Editing a minibinder against an Acinetobacter LprI-like protein

The surface covered by the binder was a helical face of the target, the lysozyme inhibitor LprI-like N-terminal domain-containing protein from Acinetobacter. It combined a hydrophobic patch of isoleucine, methionine, leucine and tyrosine with an aspartate, an arginine and several lysines.

Target sequence, possibly one domain of the protein: MKILIALILTTIPFATYAMCENERSNGTTISINECYKKEAQKSDKKIMQVYTNYKNTLNTTEQKNLLEVQRSWISYKMKQCNFEVASYGTIAGQLHAQCMINMNNRRINELKYMQDCGLESSSNFCMNYRPA

Starting minibinder, 86 residues: NLSKDEMVDIIADAIQKAFKKNGGVDEDFLELVIQEVTKRAKDNGLPDDSVDDLKIIVFFLNSGLQNPDDLNDKTKLKKKVKAFLD

A model of the two together, with the target as the first chain:
């Protein structure tokens, strides 16, 4: 006595969970919307960290130019996500938050790529050959 | 250098002023917030680098500023800005 049985392990990591899955399964519309708001705010903090890390590798002129690029990109993000959800009713807020987070994730990858180009080479042609 | 509480106050006051002036949270709202932050920072004698830091924070707060109900109560707004900076 005793066994150690494997309680096992069927699980594996591959599970890709949608955002706010517990609230979507068990919550109210209010609790779902609050979860999506929190996730969007976490995402905004993440992209700000990534942006700031890249900005800090740049000279003063480059920093001002990057700020204007990022400002224009944020305006585009807002317009794109508003467009995508314009025809939706009750779940438009959740879909909007998802759109904003997805666009942030793509921009985070772009910002990290640009920073890596600068750290590895003095040539800006690295950015011209970035993967799509 | 700005303290976190000073940044929160400048940003929250600028957001609320811009919201009253714009009447909504459309694409012009963010530009009005930037104008108000810049004005308040310069009126307090802050150097250009500090002004730029405040602008960056406002740009990234943007998803948190899409619900007008969150913008009508300055105490709630200050909490939201502070939580973003923590």
């Amino acid at each position: 006595m005793k066994i150690l049985i494997a309680l096992i392990l069927t699980t594996i990591p591959f599970a890709t969970y949608a955002m706010c899955e517990n609230e979507r399964s068990n919550g109210t519309t209010i609790s779902i919307n609050e979860c999506y708001k929190k996730e969007a705010q976490k995402s905004d903090k993440k992209i700000m960290q990534v942006y700031t890390n890249y900005k800090n590798t740049l000279n003063t002129t480059e920093q001002k130019n990057l700020l204007e690029v990022q400002r224009s990109w944020i305006s585009y993000k807002m317009k794109q996500c508003n467009f995508e959800v314009a025809s939706y009713g009750t779940i438009a807020g959740q879909l909007h938050a998802q759109c904003m987070i997805n666009m942030n994730n793509r921009r985070i990858n772009e910002l990290k790529y640009m920073q890596d180009c600068g750290l590895e080479s003095s040539s800006n042609f690295c950015m011209n050959y970035r993967p799509a | 250098n700005l303290s976190k509480d000073e940044m929160v106050d400048i940003i929250a006051d600028a957001i609320q002023k811009a919201f009253k002036k714009n009447g909504g949270v459309d694409e012009d709202f963010l530009e009005l917030v930037i104008q108000e932050v810049t004005k308040r920072a310069k009126d307090n004698g802050l150097p250009d680098d500090s002004v730029d830091d405040l602008k960056i924070i406002v740009f990234f707060l943007n998803s948190g500023l899409q619900n007008p109900d969150d913008l009508n109560d300055k105490t709630k707004l200050k909490k939201k800005v502070k939580a973003f900076l923590d």

The binder's third helix laid Ile56, Phe59 and Phe60 across the patch, which included target Ile47, Met48, Tyr51, Leu67 and Ile74. Its second helix offered glutamates to target Arg71 and Lys79, and its fourth met target Asp44, Lys45 and Met48.

Each mutant was made from the best design so far, called the template, and compared with it. All structures and outcomes here were computed predictions, untested by experiment.

1. N62L yielded a binder predicted to grip the target about as firmly as the template did. Binder Asn62, in the third helix, had only grazed target Asp44, Ile74, Met78 and Met100. The mutant could not be placed reliably on the target, so it was unclear whether leucine reached the hydrophobic residues among them. The starting design remained the template.

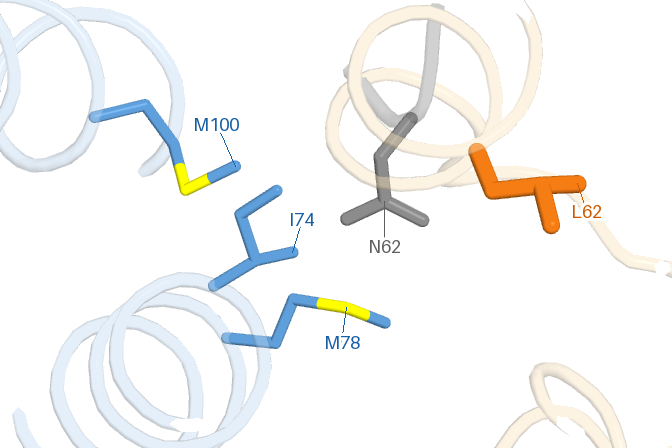
The N62L edit, with the old side chain in gray, the new one in orange, and target Ile74, Met78 and Met100 in blue. Each close-up shows one of several predicted models, with close polar atoms joined by dashes; some don't hold up in repeat predictions, and the text doesn't count them.

2. What D70N did to predicted binding was essentially nothing. Binder Asp70 sat in a loop, in marginal contact with target Lys37. The mutant's position on the target was uncertain, but the result suggested that the negative charge removed by this edit had contributed little. The edit was not kept.

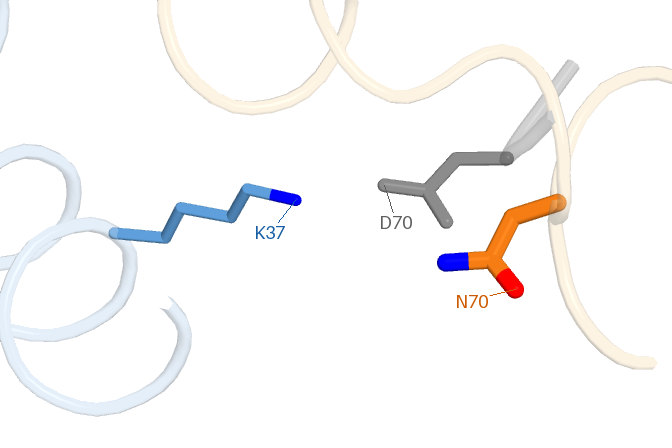
The D70N edit, shown with target Lys37.

3. In terms of modelled binding, A83L left the binder on par with the template. Binder Ala83, in the fourth helix, made a backbone hydrogen bond to target Lys45, and Leu83 made the same bond. A backbone interaction needs no particular side chain, which probably explained the tie. The template stayed as it was.

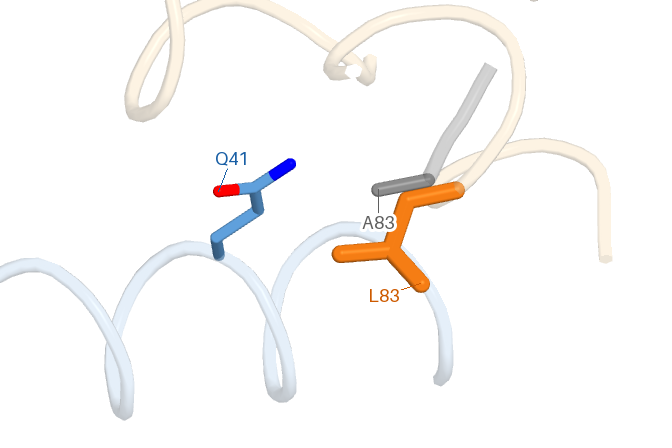
The A83L edit, shown with target Gln41.

4. According to the structural model, F84N decreased binding to the target. Binder Phe84, also in the fourth helix, had rested against target Asp44, Lys45 and Met48, whereas the mutant had no dependable bound arrangement. A small polar amide was presumably a poor substitute for a ring lying against methionine and the hydrocarbon stem of lysine. The edit was dropped.

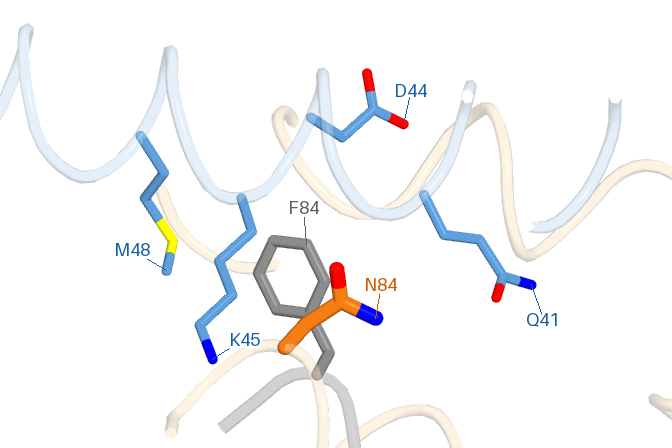
The F84N edit, with target Gln41, Asp44, Lys45 and Met48.

5. Set side by side, the S63I mutant and the template were predicted to bind about equally. Binder Ser63, in the third helix, touched target Ala40 and hydrogen-bonded to target Asp44 through both backbone and side chain. Isoleucine has no hydroxyl, and the mutant's placement was unresolved, so the contacts did not explain the tie. Serine stayed.

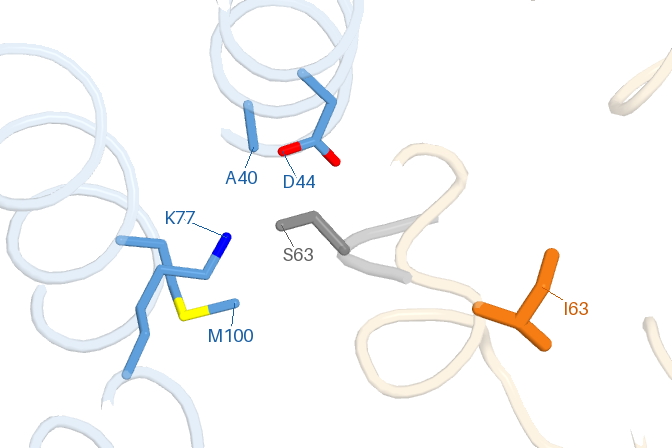
The S63I mutant laid onto the template's pose, with target Ala40, Asp44, Lys77 and Met100.

6. E27P yielded a binder predicted to grip the target far more firmly than the template did. Binder Glu27, in the second helix, had leaned on target Lys79 and formed a salt bridge with it; proline kept the packing without the charge. Elsewhere, binder Asn62 gained a hydrogen bond to target Lys77, while binder Asp52 and Asp53 lost their salt bridges to target Lys64 and Lys55, respectively. These exchanges alone did not account for so large a gain. Proline restricts the backbone and often suits the start of a helix, so it may have steadied the binder or adjusted its seating. This mutant became the template.

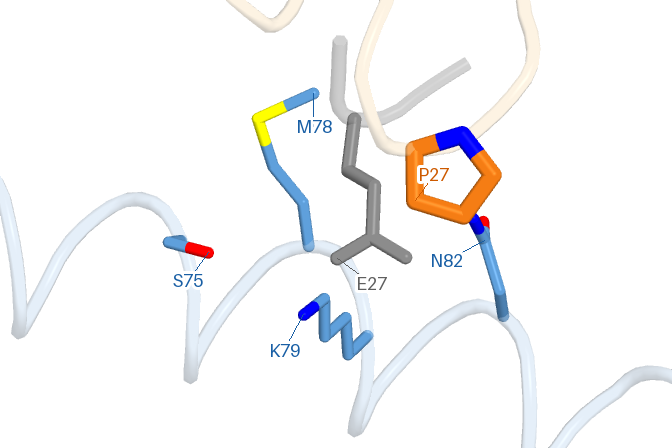
The E27P edit, with target Ser75, Met78, Lys79 and Asn82.

7. The effect of Q66Y on predicted binding, relative to the new template, was to reduce it. Binder Gln66, in the third helix, had brushed target Met78, His96 and Met100, and tyrosine settled against His96. That added contact did not explain the loss, though the rigid ring may have fitted less comfortably than flexible glutamine. The edit was discarded.

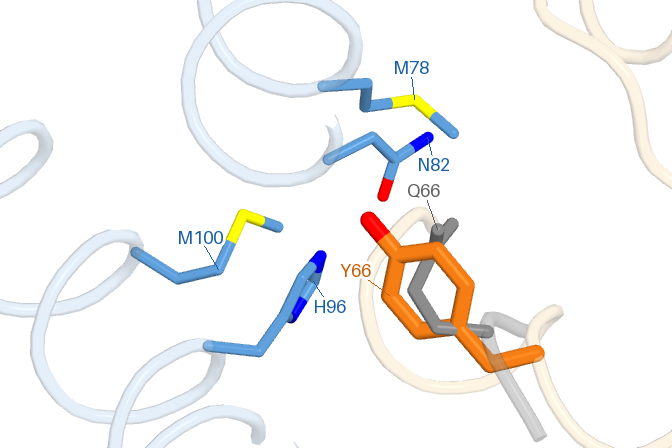
The Q66Y edit, with target Met78, Asn82, His96 and Met100.

8. For binding the target, F84D was predicted to make the binder far inferior to the template. It removed the ring that lay against target Asp44, Lys45 and Met48, and no trustworthy complex emerged. Like asparagine, aspartate offered little hydrophobic surface, and its charge may also have been repelled by target Asp44. The template was unchanged.

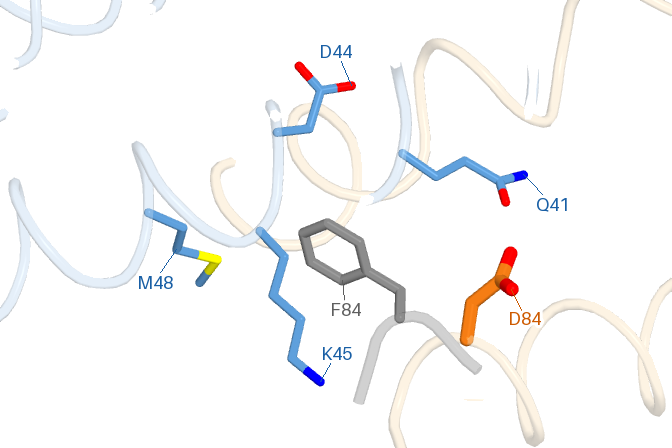
The F84D edit, with target Gln41, Asp44, Lys45 and Met48.

9. According to the model, L61I sharply decreased binding. Binder Leu61, in the third helix, had made only glancing contact with target Gln41 and Asp44, yet the mutant could not be positioned with any certainty. Such light contacts did not explain the drop. Isoleucine branches next to the backbone and may have disturbed the helix or the binder's internal packing. Leucine was retained.

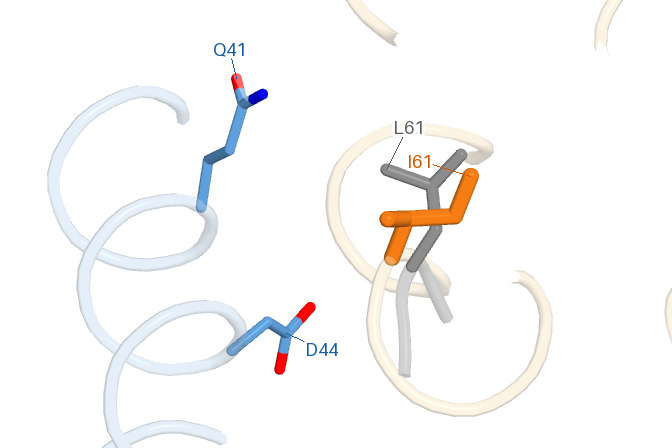
The L61I edit, with target Gln41 and Asp44.

10. Against the template, the S63R mutant was expected to bind far more weakly. The edit removed the hydroxyl that bonded to target Asp44 beside Ala40, and the mutant's binding mode was uncertain. Arginine can pair with aspartate, but was perhaps too long for this spot. Since the more compact isoleucine had tied on the earlier template, size may have mattered more than the missing hydroxyl. The edit was rejected.

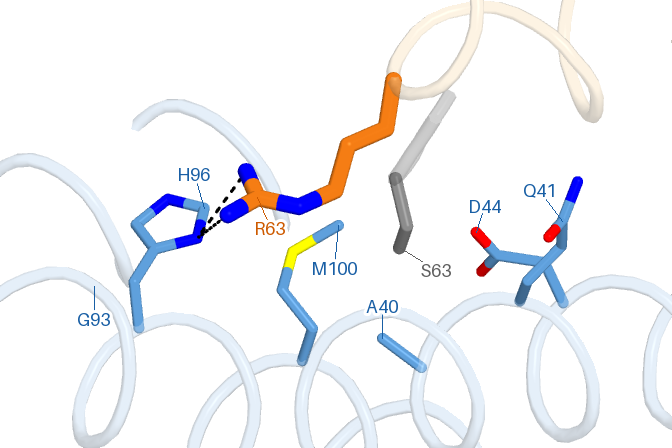
The S63R edit, with target residues including Ala40, Asp44, His96 and Met100.

11. F60I yielded a binder predicted to hold the target far less firmly than the template did. Binder Phe60, in the third helix, had nestled among target Ile47, Met48, Tyr51, Gln70 and Ile74. The mutant found no convincing seat on the target. Isoleucine is hydrophobic too, but probably lacked the reach and breadth to fill this largely nonpolar site. Phenylalanine stayed.

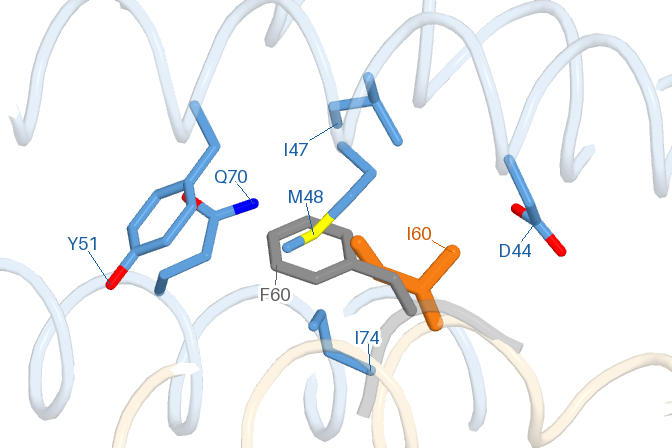
The F60I edit, with target Asp44, Ile47, Met48, Tyr51, Gln70 and Ile74.

12. What F84V did to computed binding was reduce it greatly. The ring against target Asp44, Lys45 and Met48 was again removed, and again the complex was poorly defined. Nonpolar character alone was apparently insufficient here: valine is short, less favorable in helices, and may not have spanned the gap to the target. The edit was not carried forward.

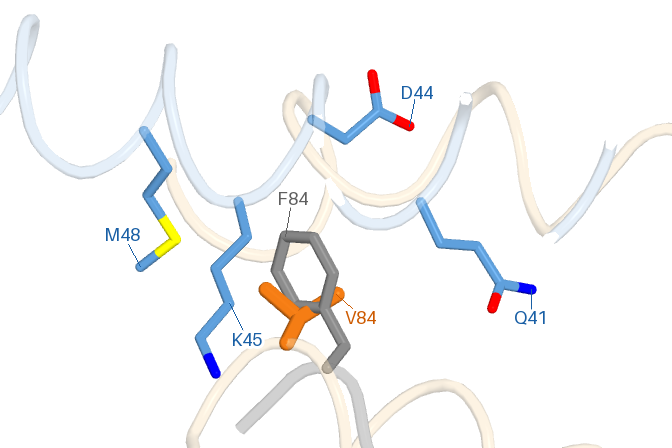
The F84V edit, with target Gln41, Asp44, Lys45 and Met48.

13. In terms of predicted binding, I57L made the binder inferior to the template. Binder Ile57, in the third helix, had scarcely reached target Met48, while leucine pressed against it. The closer contact left the decline unexplained, although the changed shape could have cost something within the binder's own fold. The template kept isoleucine.

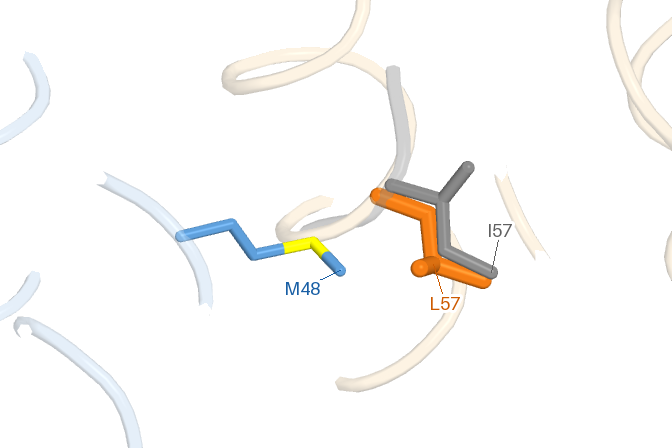
The I57L edit, shown with target Met48.

14. The structural model indicated that S63H greatly decreased binding. Binder Ser63 had fitted against target Ala40 while bonding to target Asp44, and the histidine mutant had no well-defined placement. Together with the arginine result, this suggested that the site had little room for a ring or a long chain, at least in this template. The edit was set aside.

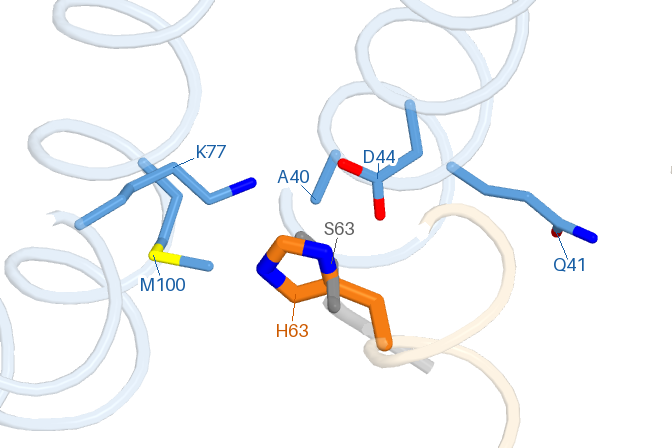
The S63H edit, with target Ala40, Gln41, Asp44, Lys77 and Met100.

15. Compared with the template, the F59L mutant was predicted to bind far more tightly. In the template, Phe59 of the third helix lay against target Leu67 and Arg71. Leucine kept Arg71 and exchanged Leu67 for Ile74, while binder Ile56 gained packing against target Lys55. The smaller side chain, still hydrophobic and well suited to a helix, may have let this helix settle more snugly. This mutant, carrying E27P and F59L, became the template.

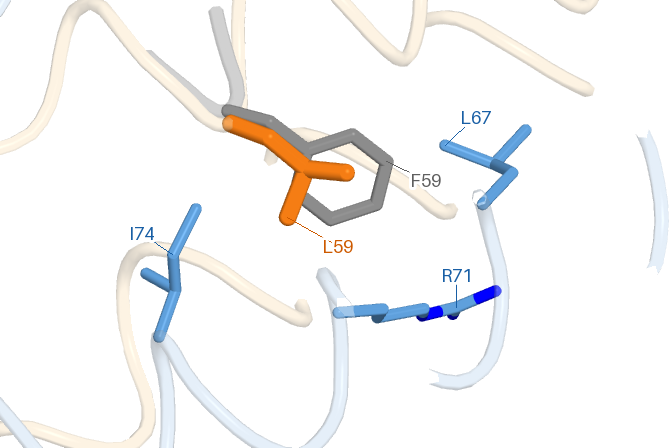
The F59L edit, with target Leu67, Arg71 and Ile74.

16. D70E yielded a binder expected to grip the target about as firmly as the template did. Binder Asp70 had no persistent target contact, whereas the longer glutamate formed a salt bridge with target Lys37. A charge pair on a loop competes with water and costs flexibility, which may have cancelled its benefit. As with D70N, the position seemed to matter little, and the edit was not kept.

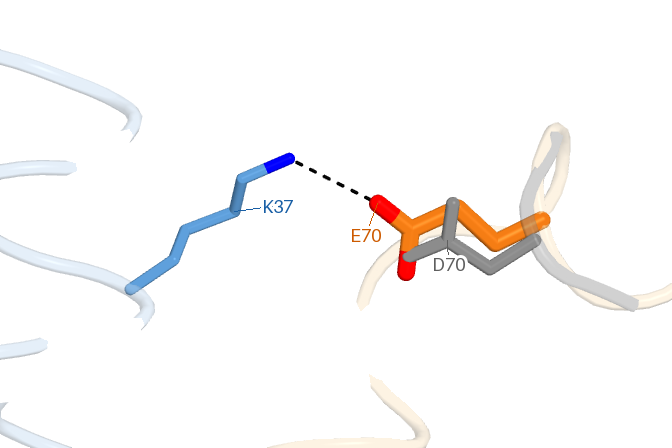
The D70E edit, shown with target Lys37.

17. What F84L did to predicted binding was improve it. Binder Leu84 preserved the ring's packing against target Lys45 and Met48 but gave up target Asp44, and binder Ser63 gained contact with target Gln41. Leucine plausibly supplied the nonpolar surface that asparagine and aspartate lacked, with more reach than valine and less bulk than phenylalanine. The edit was kept.

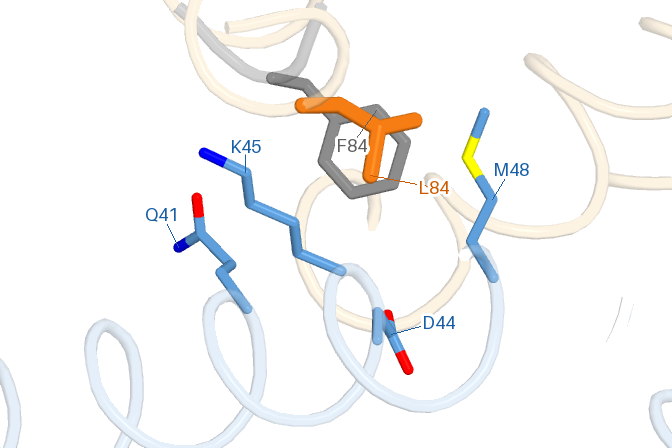
The F84L edit, with target Gln41, Asp44, Lys45 and Met48.

The best design overall combined E27P, F59L and F84L. It was predicted to bind far better than the starting design, and its interface was modelled with confidence.

Final sequence: NLSKDEMVDIIADAIQKAFKKNGGVDPDFLELVIQEVTKRAKDNGLPDDSVDDLKIIVLFLNSGLQNPDDLNDKTKLKKKVKALLD

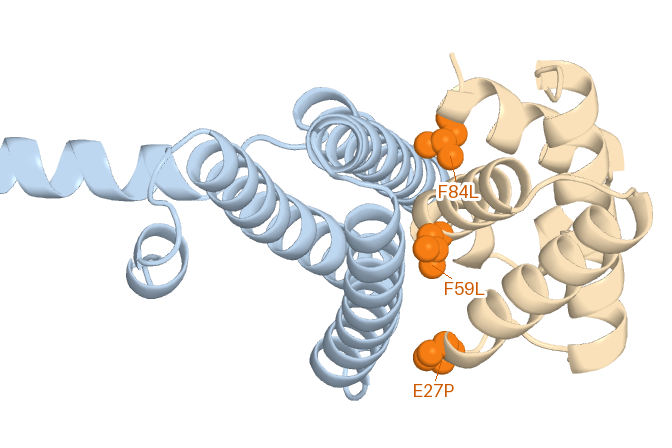
The whole final complex, with the target in pale blue, the binder in pale orange, and the side chains changed by E27P, F59L and F84L as orange spheres.

For this target, the predictions favored a helix carrying carefully sized hydrophobic side chains. Binder position 60 was best served by its aromatic ring among target Ile47, Met48, Tyr51, Gln70 and Ile74. Leucine was preferred to phenylalanine at position 59, against target Arg71 and Ile74, and at position 84 in the fourth helix, against target Lys45 and Met48. Proline was preferred at position 27, beside target Lys79. Binder Ile56 on target Tyr51 and Lys55, and binder Leu30 on target Met78, added packing, though neither was varied.

The favored design also held a small serine at position 63, hydrogen-bonded to target Asp44, with further hydrogen bonds from binder Asn62 to target Lys77 and from the backbone of binder Ala83 to target Lys45. Binder Glu31 and Asp52 paired with target Arg71 and Lys64, the latter bridge having returned by the final design, but their value was not tested.

The predictions argued against short or polar side chains at binder position 84, isoleucine at 60, and arginine or histidine at 63. They also disfavored tyrosine at 66 and even swaps between leucine and isoleucine at 57 and 61. An extra contact or salt bridge did not by itself raise predicted affinity, which appeared to depend more on how well each side chain's shape suited its site.